User: The target is an antibiotic biosynthesis monooxygenase family protein from Pseudomonas.

Target sequence: MHINAINTLEVRFAEEPDDSFEQRLAVYRERFEAEQGCVGFSVSRSQLEPHLWLLTGHWANAAQMTEHFHTEGMTELVRELVEYQASVNFASFSKVITED

Starting nanobody, numbered sequentially along the chain: QVQLVESGGGLVQPGGSLRLSCAASGSDFSFPRMGWYRQAPGKQRELVAHILIFGTTNYADSVKGRFTISRDNAKNTVYLQMNSLKPEDTAVYYCNENRGRFRLNGDEPDGEYSSWGQGTQVTVSS

Structure prediction before any mutation:
Amino acid sequence: MHINAINTLEVRFAEEPDDSFEQRLAVYRERFEAEQGCVGFSVSRSQLEPHLWLLTGHWANAAQMTEHFHTEGMTELVRELVEYQASVNFASFSKVITED
Amino acid sequence: QVQLVESGGGLVQPGGSLRLSCAASGSDFSFPRMGWYRQAPGKQRELVAHILIFGTTNYADSVKGRFTISRDNAKNTVYLQMNSLKPEDTAVYYCNENRGRFRLNGDEPDGEYSSWGQGTQVTVSS
Repeated sequence: MHINAINTLEVRFAEEPDDSFEQRLAVYRERFEAEQGCVGFSVSRSQLEPHLWLLTGHWANAAQMTEHFHTEGMTELVRELVEYQASVNFASFSKVITED
Repeated sequence: QVQLVESGGGLVQPGGSLRLSCAASGSDFSFPRMGWYRQAPGKQRELVAHILIFGTTNYADSVKGRFTISRDNAKNTVYLQMNSLKPEDTAVYYCNENRGRFRLNGDEPDGEYSSWGQGTQVTVSS
């Protein structure tokens, strides 16, 4: 199973999220990893900036990655991020060097 | 180069409706945030509405319940349905896309990673 598309959501919280949000985030990650074409989905915190988090999805192809953006799970997650007055940088990437 | 082209403006009576469209060209990807801003003569540009690639929307208080923003990601196009128009809605309406950092409920786009259309005039007059 190969990764051919990657999306990132860099989240900077104005208010540090609590443990209950981290638990809900684990549930979101499981939901996203069950989506068609998801190879993996990770949640990371900056080692130097505790309010800066990175959500990364690895996808079999760009079409499946794009379908992910329109899911209820993503809409729900983004609405929660509003409650933490978050700012975001969103990016998506295609594989440059392919292997068959 | 991203180019944004607005259409659908015009003259309408108070209480009327208009639908604005903004088509993006010069890019093969969906923009994280697209929005509509407006500027009346002698006033500063203000946010009307924005919509994220994730479907989440935000509206200025002055237009809530009357305006609806939507997007067609396949056509890279954003729409603004304006109902119950009032004379104070008279302005040039600008489309914007933002690919930089933005606040989820903020009204200022990242100037470094955003593009603007040329604007379309909306006039509400009896």

All structures and binding outcomes here are computed predictions, not measurements.

The first trial mutates the nanobody with P32L and L104D. What happens?

Advisor: Pro32 in CDR1 rests on target Phe90. Leu104 in CDR3 packs against target Val78, Leu81, Val82 and Val88, with a backbone hydrogen bond to Ala86. The modelled interface deteriorates sharply, leaving no reliable pose. Burying a charge in that hydrophobic patch is probably costly, though Leu32 may contribute.

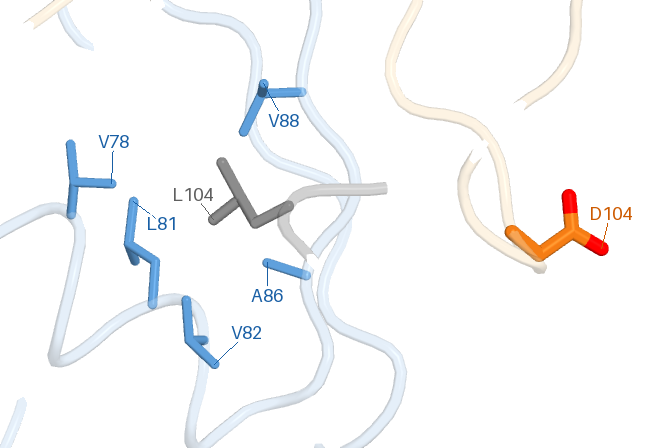
L104D on the earlier pose near target Val78, Leu81, Val82 and Val88, with the old side chain gray, the new one orange and target residues blue. Throughout, dashed lines are the polar contacts of just the one model drawn; the description keeps to bonds found in a majority of the models.

User: What about F54G?

Advisor: Phe54 in CDR2 sits against target Phe69, Met74, Val78 and Phe90, its backbone hydrogen-bonding to Thr75. Computed binding goes far down, and the nanobody cannot be placed confidently. Glycine presumably leaves this nonpolar pocket empty.

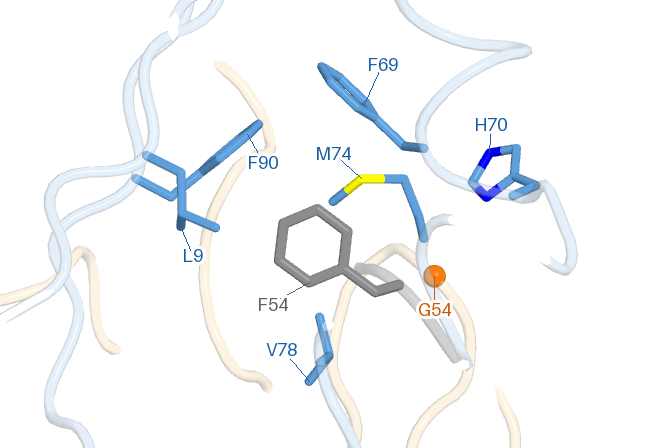
F54G on the earlier pose, near target Phe69, Met74, Val78 and Phe90.

User: And R101V with N105I?

Advisor: Arg101 in CDR3 forms a salt bridge with target Glu10, hydrogen-bonds to Ser87 and lies over Val88 and Asn89, close to the like-charged Arg12. Asn105 touches target Val82. The pair scores far below the starting design, without a dependable pose. Valine may be too short to replace arginine, but neither mutation is isolated.

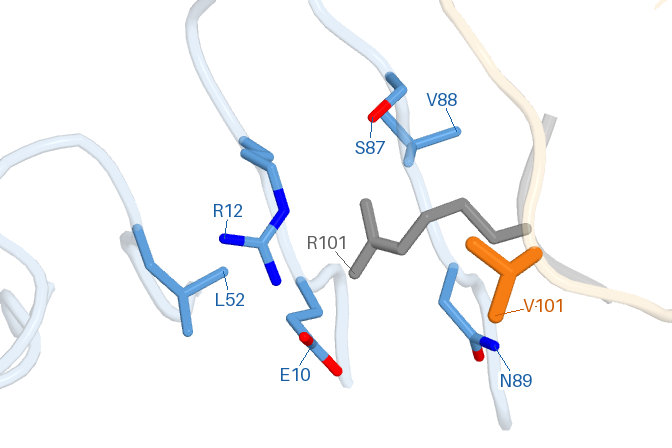
R101V on the earlier pose, near target Glu10, Arg12 and Ser87.

User: How do P32F and R101Y fare?

Advisor: They replace the proline on target Phe90 and the arginine paired with target Glu10, and are expected to reduce affinity. Phe32 still meets Phe90, while Tyr101 hydrogen-bonds to Glu10 and packs against it, Val88 and Asn89. Losing the salt bridge and Ser87 bonds may matter, as may losing proline's rigidity.

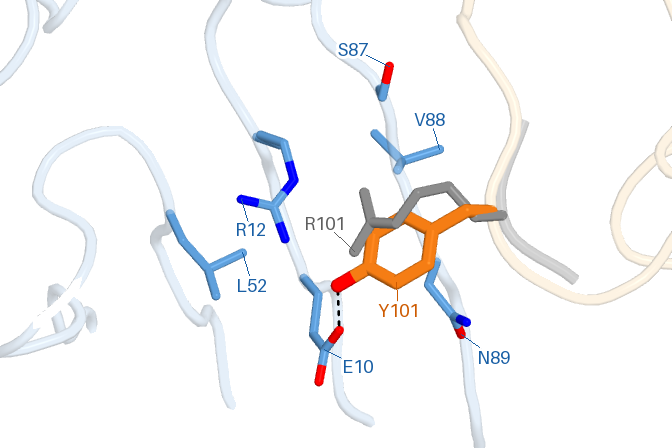
R101Y beside target Glu10, Val88 and Asn89.

User: What do R101H and L104Y do?

Advisor: Arg101 bridges to target Glu10, and Leu104 fills the patch around target Leu81. The pair is predicted to destabilize the complex severely, and no trustworthy pose emerges. Histidine may reach too little of the surface, or tyrosine may crowd the patch.

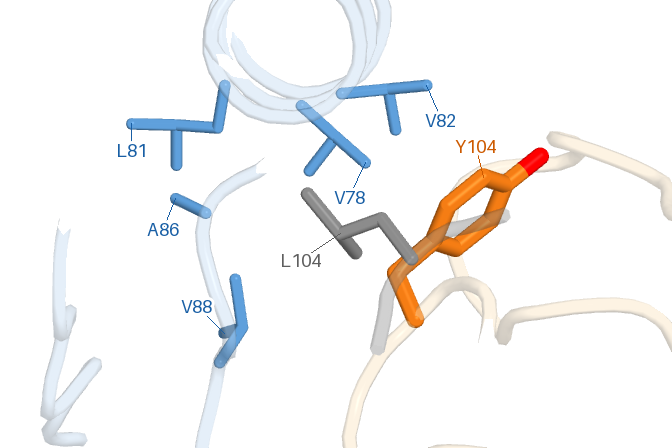
L104Y with target Val78, Leu81, Val82 and Val88.

User: What about R101W with R103K?

Advisor: Arg101 has its contacts around target Glu10, while Arg103 only grazes target Ala86 and Ser87. The modelled interface improves, making this the incumbent. Trp101 spreads over target Glu10, Arg12, Leu52, Ser87, Val88 and Asn89, and Lys103 stays peripheral. Broad packing and relief of the repulsion from Arg12 plausibly help, although the mutations are not separated. Elsewhere, Phe54 loses its bond to target Thr75, Leu104 its contact with target Val78, and framework Asn73 its packing on target His70.

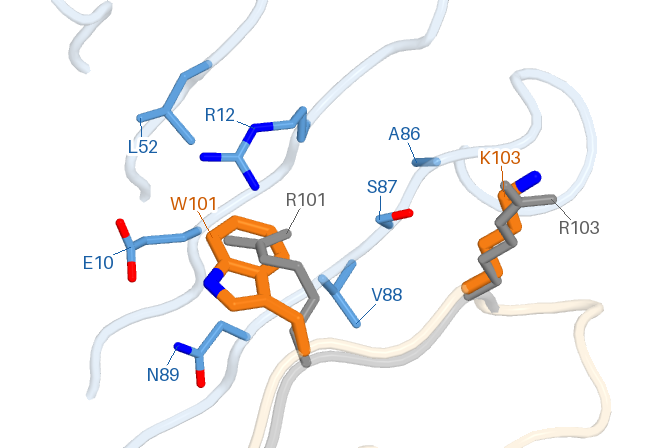
R101W and R103K with target Glu10, Arg12, Leu52 and Ala86 to Asn89.

User: And F102T with L104A?

Advisor: Phe102 packs against target Val88 and pairs with its backbone, while Leu104 covers target Leu81, Val82 and Val88. Computed binding goes down steeply, with the pose uncertain. The smaller side chains probably bury too little nonpolar surface.

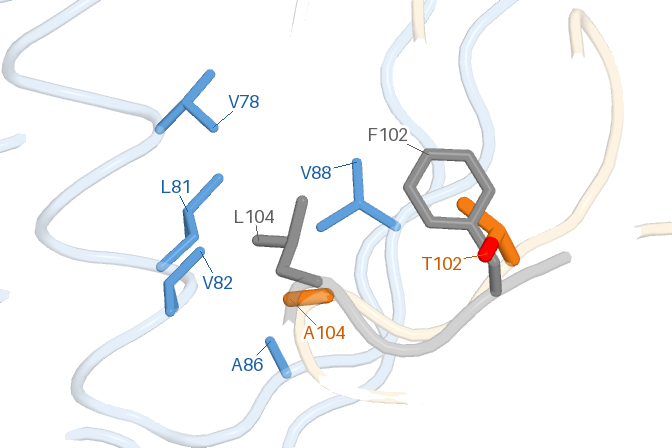
L104A and F102T with target Leu81, Val82 and Val88.

User: How about F54Y and K103G?

Advisor: Phe54 occupies the pocket by target Phe69 and Met74, and Lys103 skims target Ala86 and Ser87. The variant scores far below the incumbent and has no convincing pose. A buried hydroxyl could be unwelcome, or glycine could loosen CDR3.

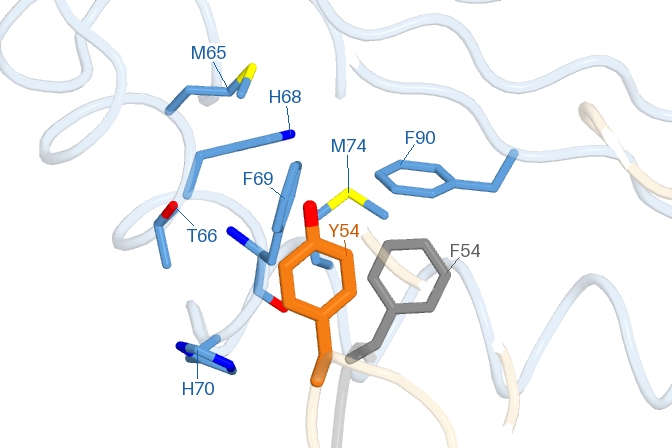
F54Y on the earlier pose, near target Phe69, His70, Met74 and Phe90.

User: What does F54W do alone?

Advisor: Phe54 contacts target Phe69, Met74, Val78 and Phe90. The mutation is predicted to stabilize the complex and is carried forward. Trp54 keeps those partners, reaches target Leu9 and restores the backbone bond to Thr75, suggesting that the larger ring fills the pocket better. Leu104 and Asn105 regain target Val78 and Val82 respectively, while Thr56 leaves Val78.

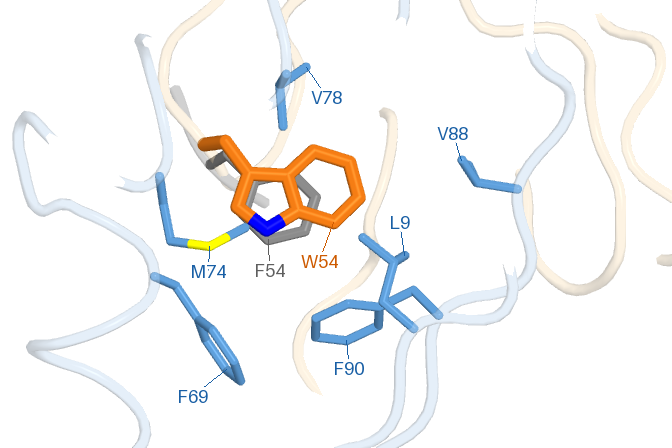
F54W among target Leu9, Phe69, Met74, Val78 and Phe90.

User: And W54F with W101S?

Advisor: Trp54 reaches to target Leu9, and Trp101 spans target Glu10 to Asn89 across the strands. The pair is expected to reduce affinity greatly. Phe54 gives up Leu9 and the Thr75 bond, while Ser101 only brushes target Ser87, Val88 and Asn89. Lost packing at both sites is the likely cause.

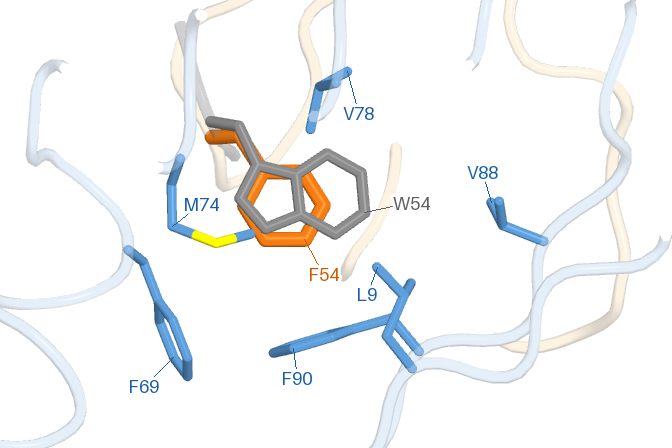
W54F among target Leu9, Phe69, Met74 and Phe90.

User: What happens with L104F and N105G?

Advisor: Leu104 sits in its hydrophobic patch, bonded to the target Ala86 backbone, and Asn105 touches target Val82. The modelled interface deteriorates badly. Phe104 keeps the packing partners but loses the bond, and Gly105 makes no lasting contact, though Lys103 gains target Gln85. The ring may displace the backbone, or glycine may slacken the loop.

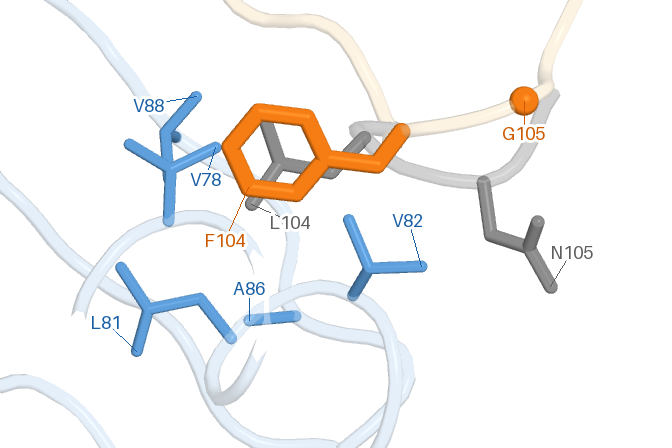
L104F and N105G near target Val82, Ala86 and Val88.

User: What about P32L with W101F?

Advisor: Pro32 rests on target Phe90, and Trp101 covers the strands around target Arg12. Computed binding goes far down. Phe101 retains all of tryptophan's partners, but Leu32 leaves Phe90, and Ile53 loses its backbone bond to target His70. That hints at the proline's importance, though the smaller ring may also cost something.

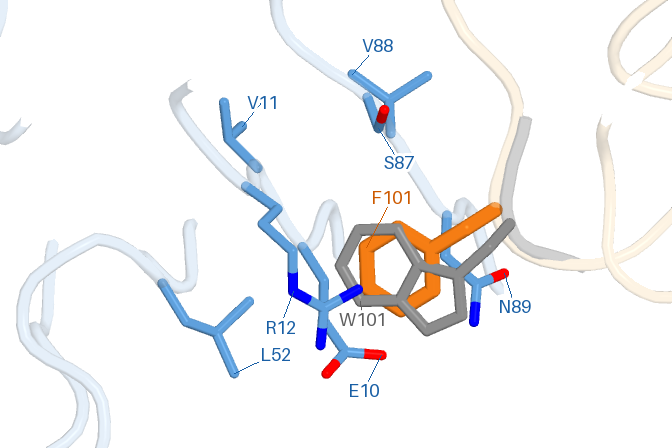
W101F with target Glu10, Arg12, Leu52 and Asn89.

User: And S30T with W101E?

Advisor: Ser30 in CDR1 just reaches target Phe90, while Trp101 lies against target Glu10 and its neighbours. The pair is predicted to destabilize the complex strongly. Thr30 grazes target Thr66, Glu101 only skims target Asn89 and Phe90, and the backbone bonds of Ile53 and Trp54 disappear. Glutamate probably sacrifices packing and may be repelled by Glu10.

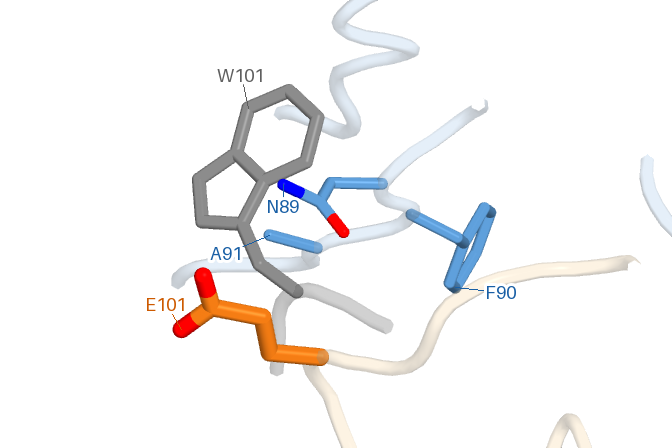
W101E near target Asn89, Phe90 and Ala91, with the old binder laid onto the new pose.

User: How does G100T fare?

Advisor: Gly100 in CDR3 lightly touches target Val88 and Asn89. The mutation scores below the incumbent. Thr100 adds a hydrogen bond to Asn89, so the contacts do not explain the loss. The loop may need glycine's backbone freedom.

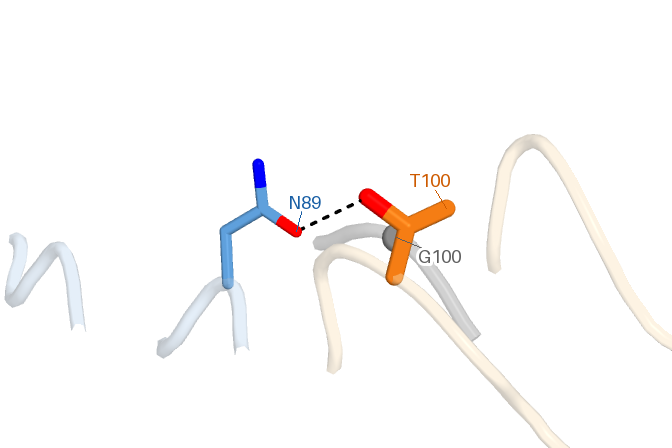
G100T beside target Asn89.

User: What about G100M with L104Y?

Advisor: Gly100 lies near target Asn89, and Leu104 nestles by target Leu81 and Val82. The modelled interface deteriorates drastically, and no pose is credible. Added bulk at either position could disrupt CDR3.

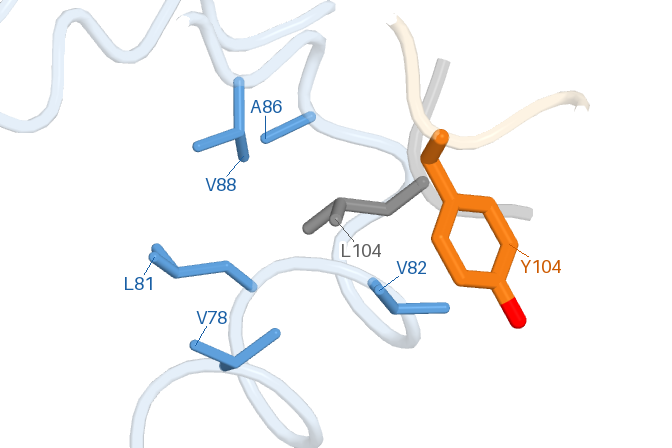
L104Y near target Leu81, Val82, Ala86 and Val88.

User: And F29N with S30G?

Advisor: Phe29 in CDR1 has no stable target contact, and Ser30 grazes target Phe90. The pair is expected to enhance affinity and becomes the incumbent. Asn29 hydrogen-bonds to the backbone of target Phe90 and Ser92 and packs against Phe90 and Ala91. Its amide seems suited to exposed strand backbone, while Gly30, without a steady contact, may help the loop turn.

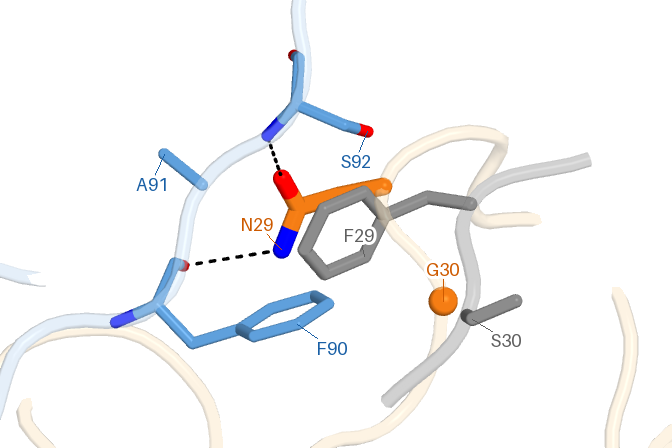
F29N and S30G beside target Phe90, Ala91 and Ser92.

User: What do F102I and L104S do?

Advisor: Phe102 and Leu104 both pack against target Val88, and their backbones bond to target Val88 and Ala86 respectively. Computed binding goes down heavily, with no secure pose. Serine is probably too small and polar for the patch, though Ile102 may share responsibility.

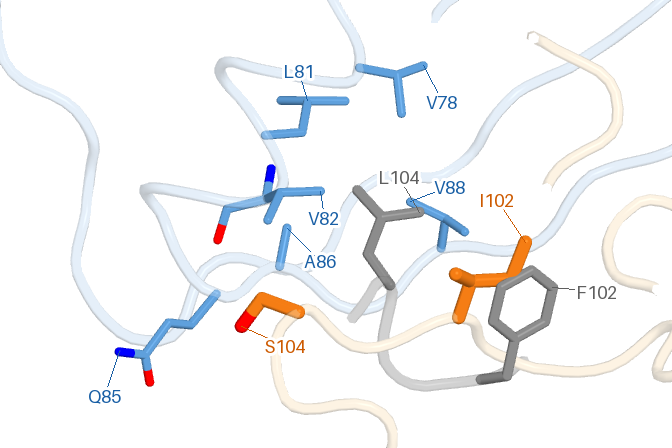
L104S and F102I on the earlier pose, near target Leu81, Val82 and Val88.

User: How about N29I with W101I?

Advisor: Asn29 bonds to the backbone of target Phe90 and Ser92, and Trp101 covers the surface by target Leu52. The variant scores far below the incumbent. The pose shifts: Ile29 only brushes the target, and Ile101 packs on just Asn89 and Ala91. Trp54 gains a bond to target Phe69 but loses Leu9 and its Thr75 bond. Removing both the amide and the ring probably lets the nanobody slide.

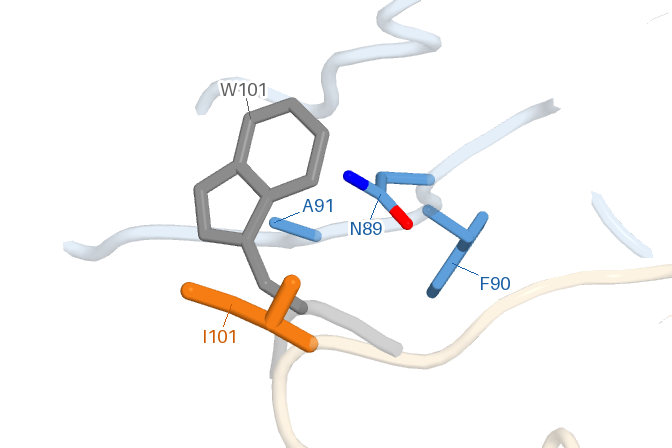
W101I near target Asn89, Phe90 and Ala91, with the old binder laid onto the new pose.

User: Which design is best overall, and what does this target want?

Advisor: The best carries F29N, S30G, F54W, R101W and R103K. It scores far above the start, with a confidently modelled interface.

Final sequence: QVQLVESGGGLVQPGGSLRLSCAASGSDNGFPRMGWYRQAPGKQRELVAHILIWGTTNYADSVKGRFTISRDNAKNTVYLQMNSLKPEDTAVYYCNENRGWFKLNGDEPDGEYSSWGQGTQVTVSS

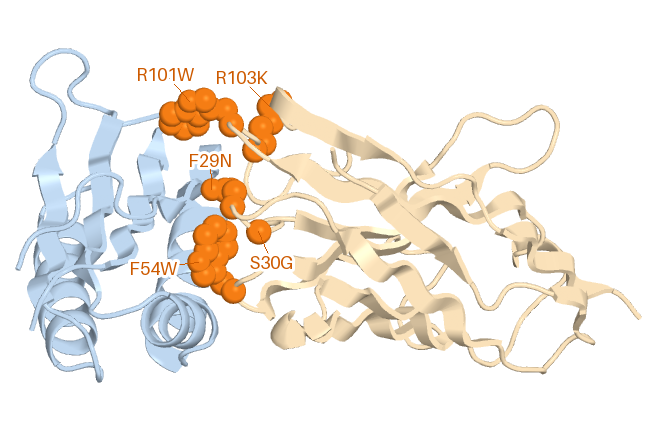
The whole final complex, target pale blue and binder pale orange, with side chains that differ from the start as orange spheres.

The predictions favor tryptophan at binder position 54, in the pocket lined by target Leu9, Phe69, Met74, Val78 and Phe90, and another at 101, across the strands bearing target Glu10, Arg12 and Asn89. They favor leucine at 104 for the patch around target Leu81, with Phe102 and Leu104 bonding to the target's backbone. Asn29, introduced alongside Gly30, adds hydrogen bonds further along that strand.

They also favor retaining the binder's Pro32 and Gly100. Ile53, Asn73 and Asn105 supply supporting contacts. What they disfavor is glycine at 54, threonine at 100, small or acidic residues at 101, and every replacement tried at 104, although the evidence for 32, 101 and 104 comes from paired mutations.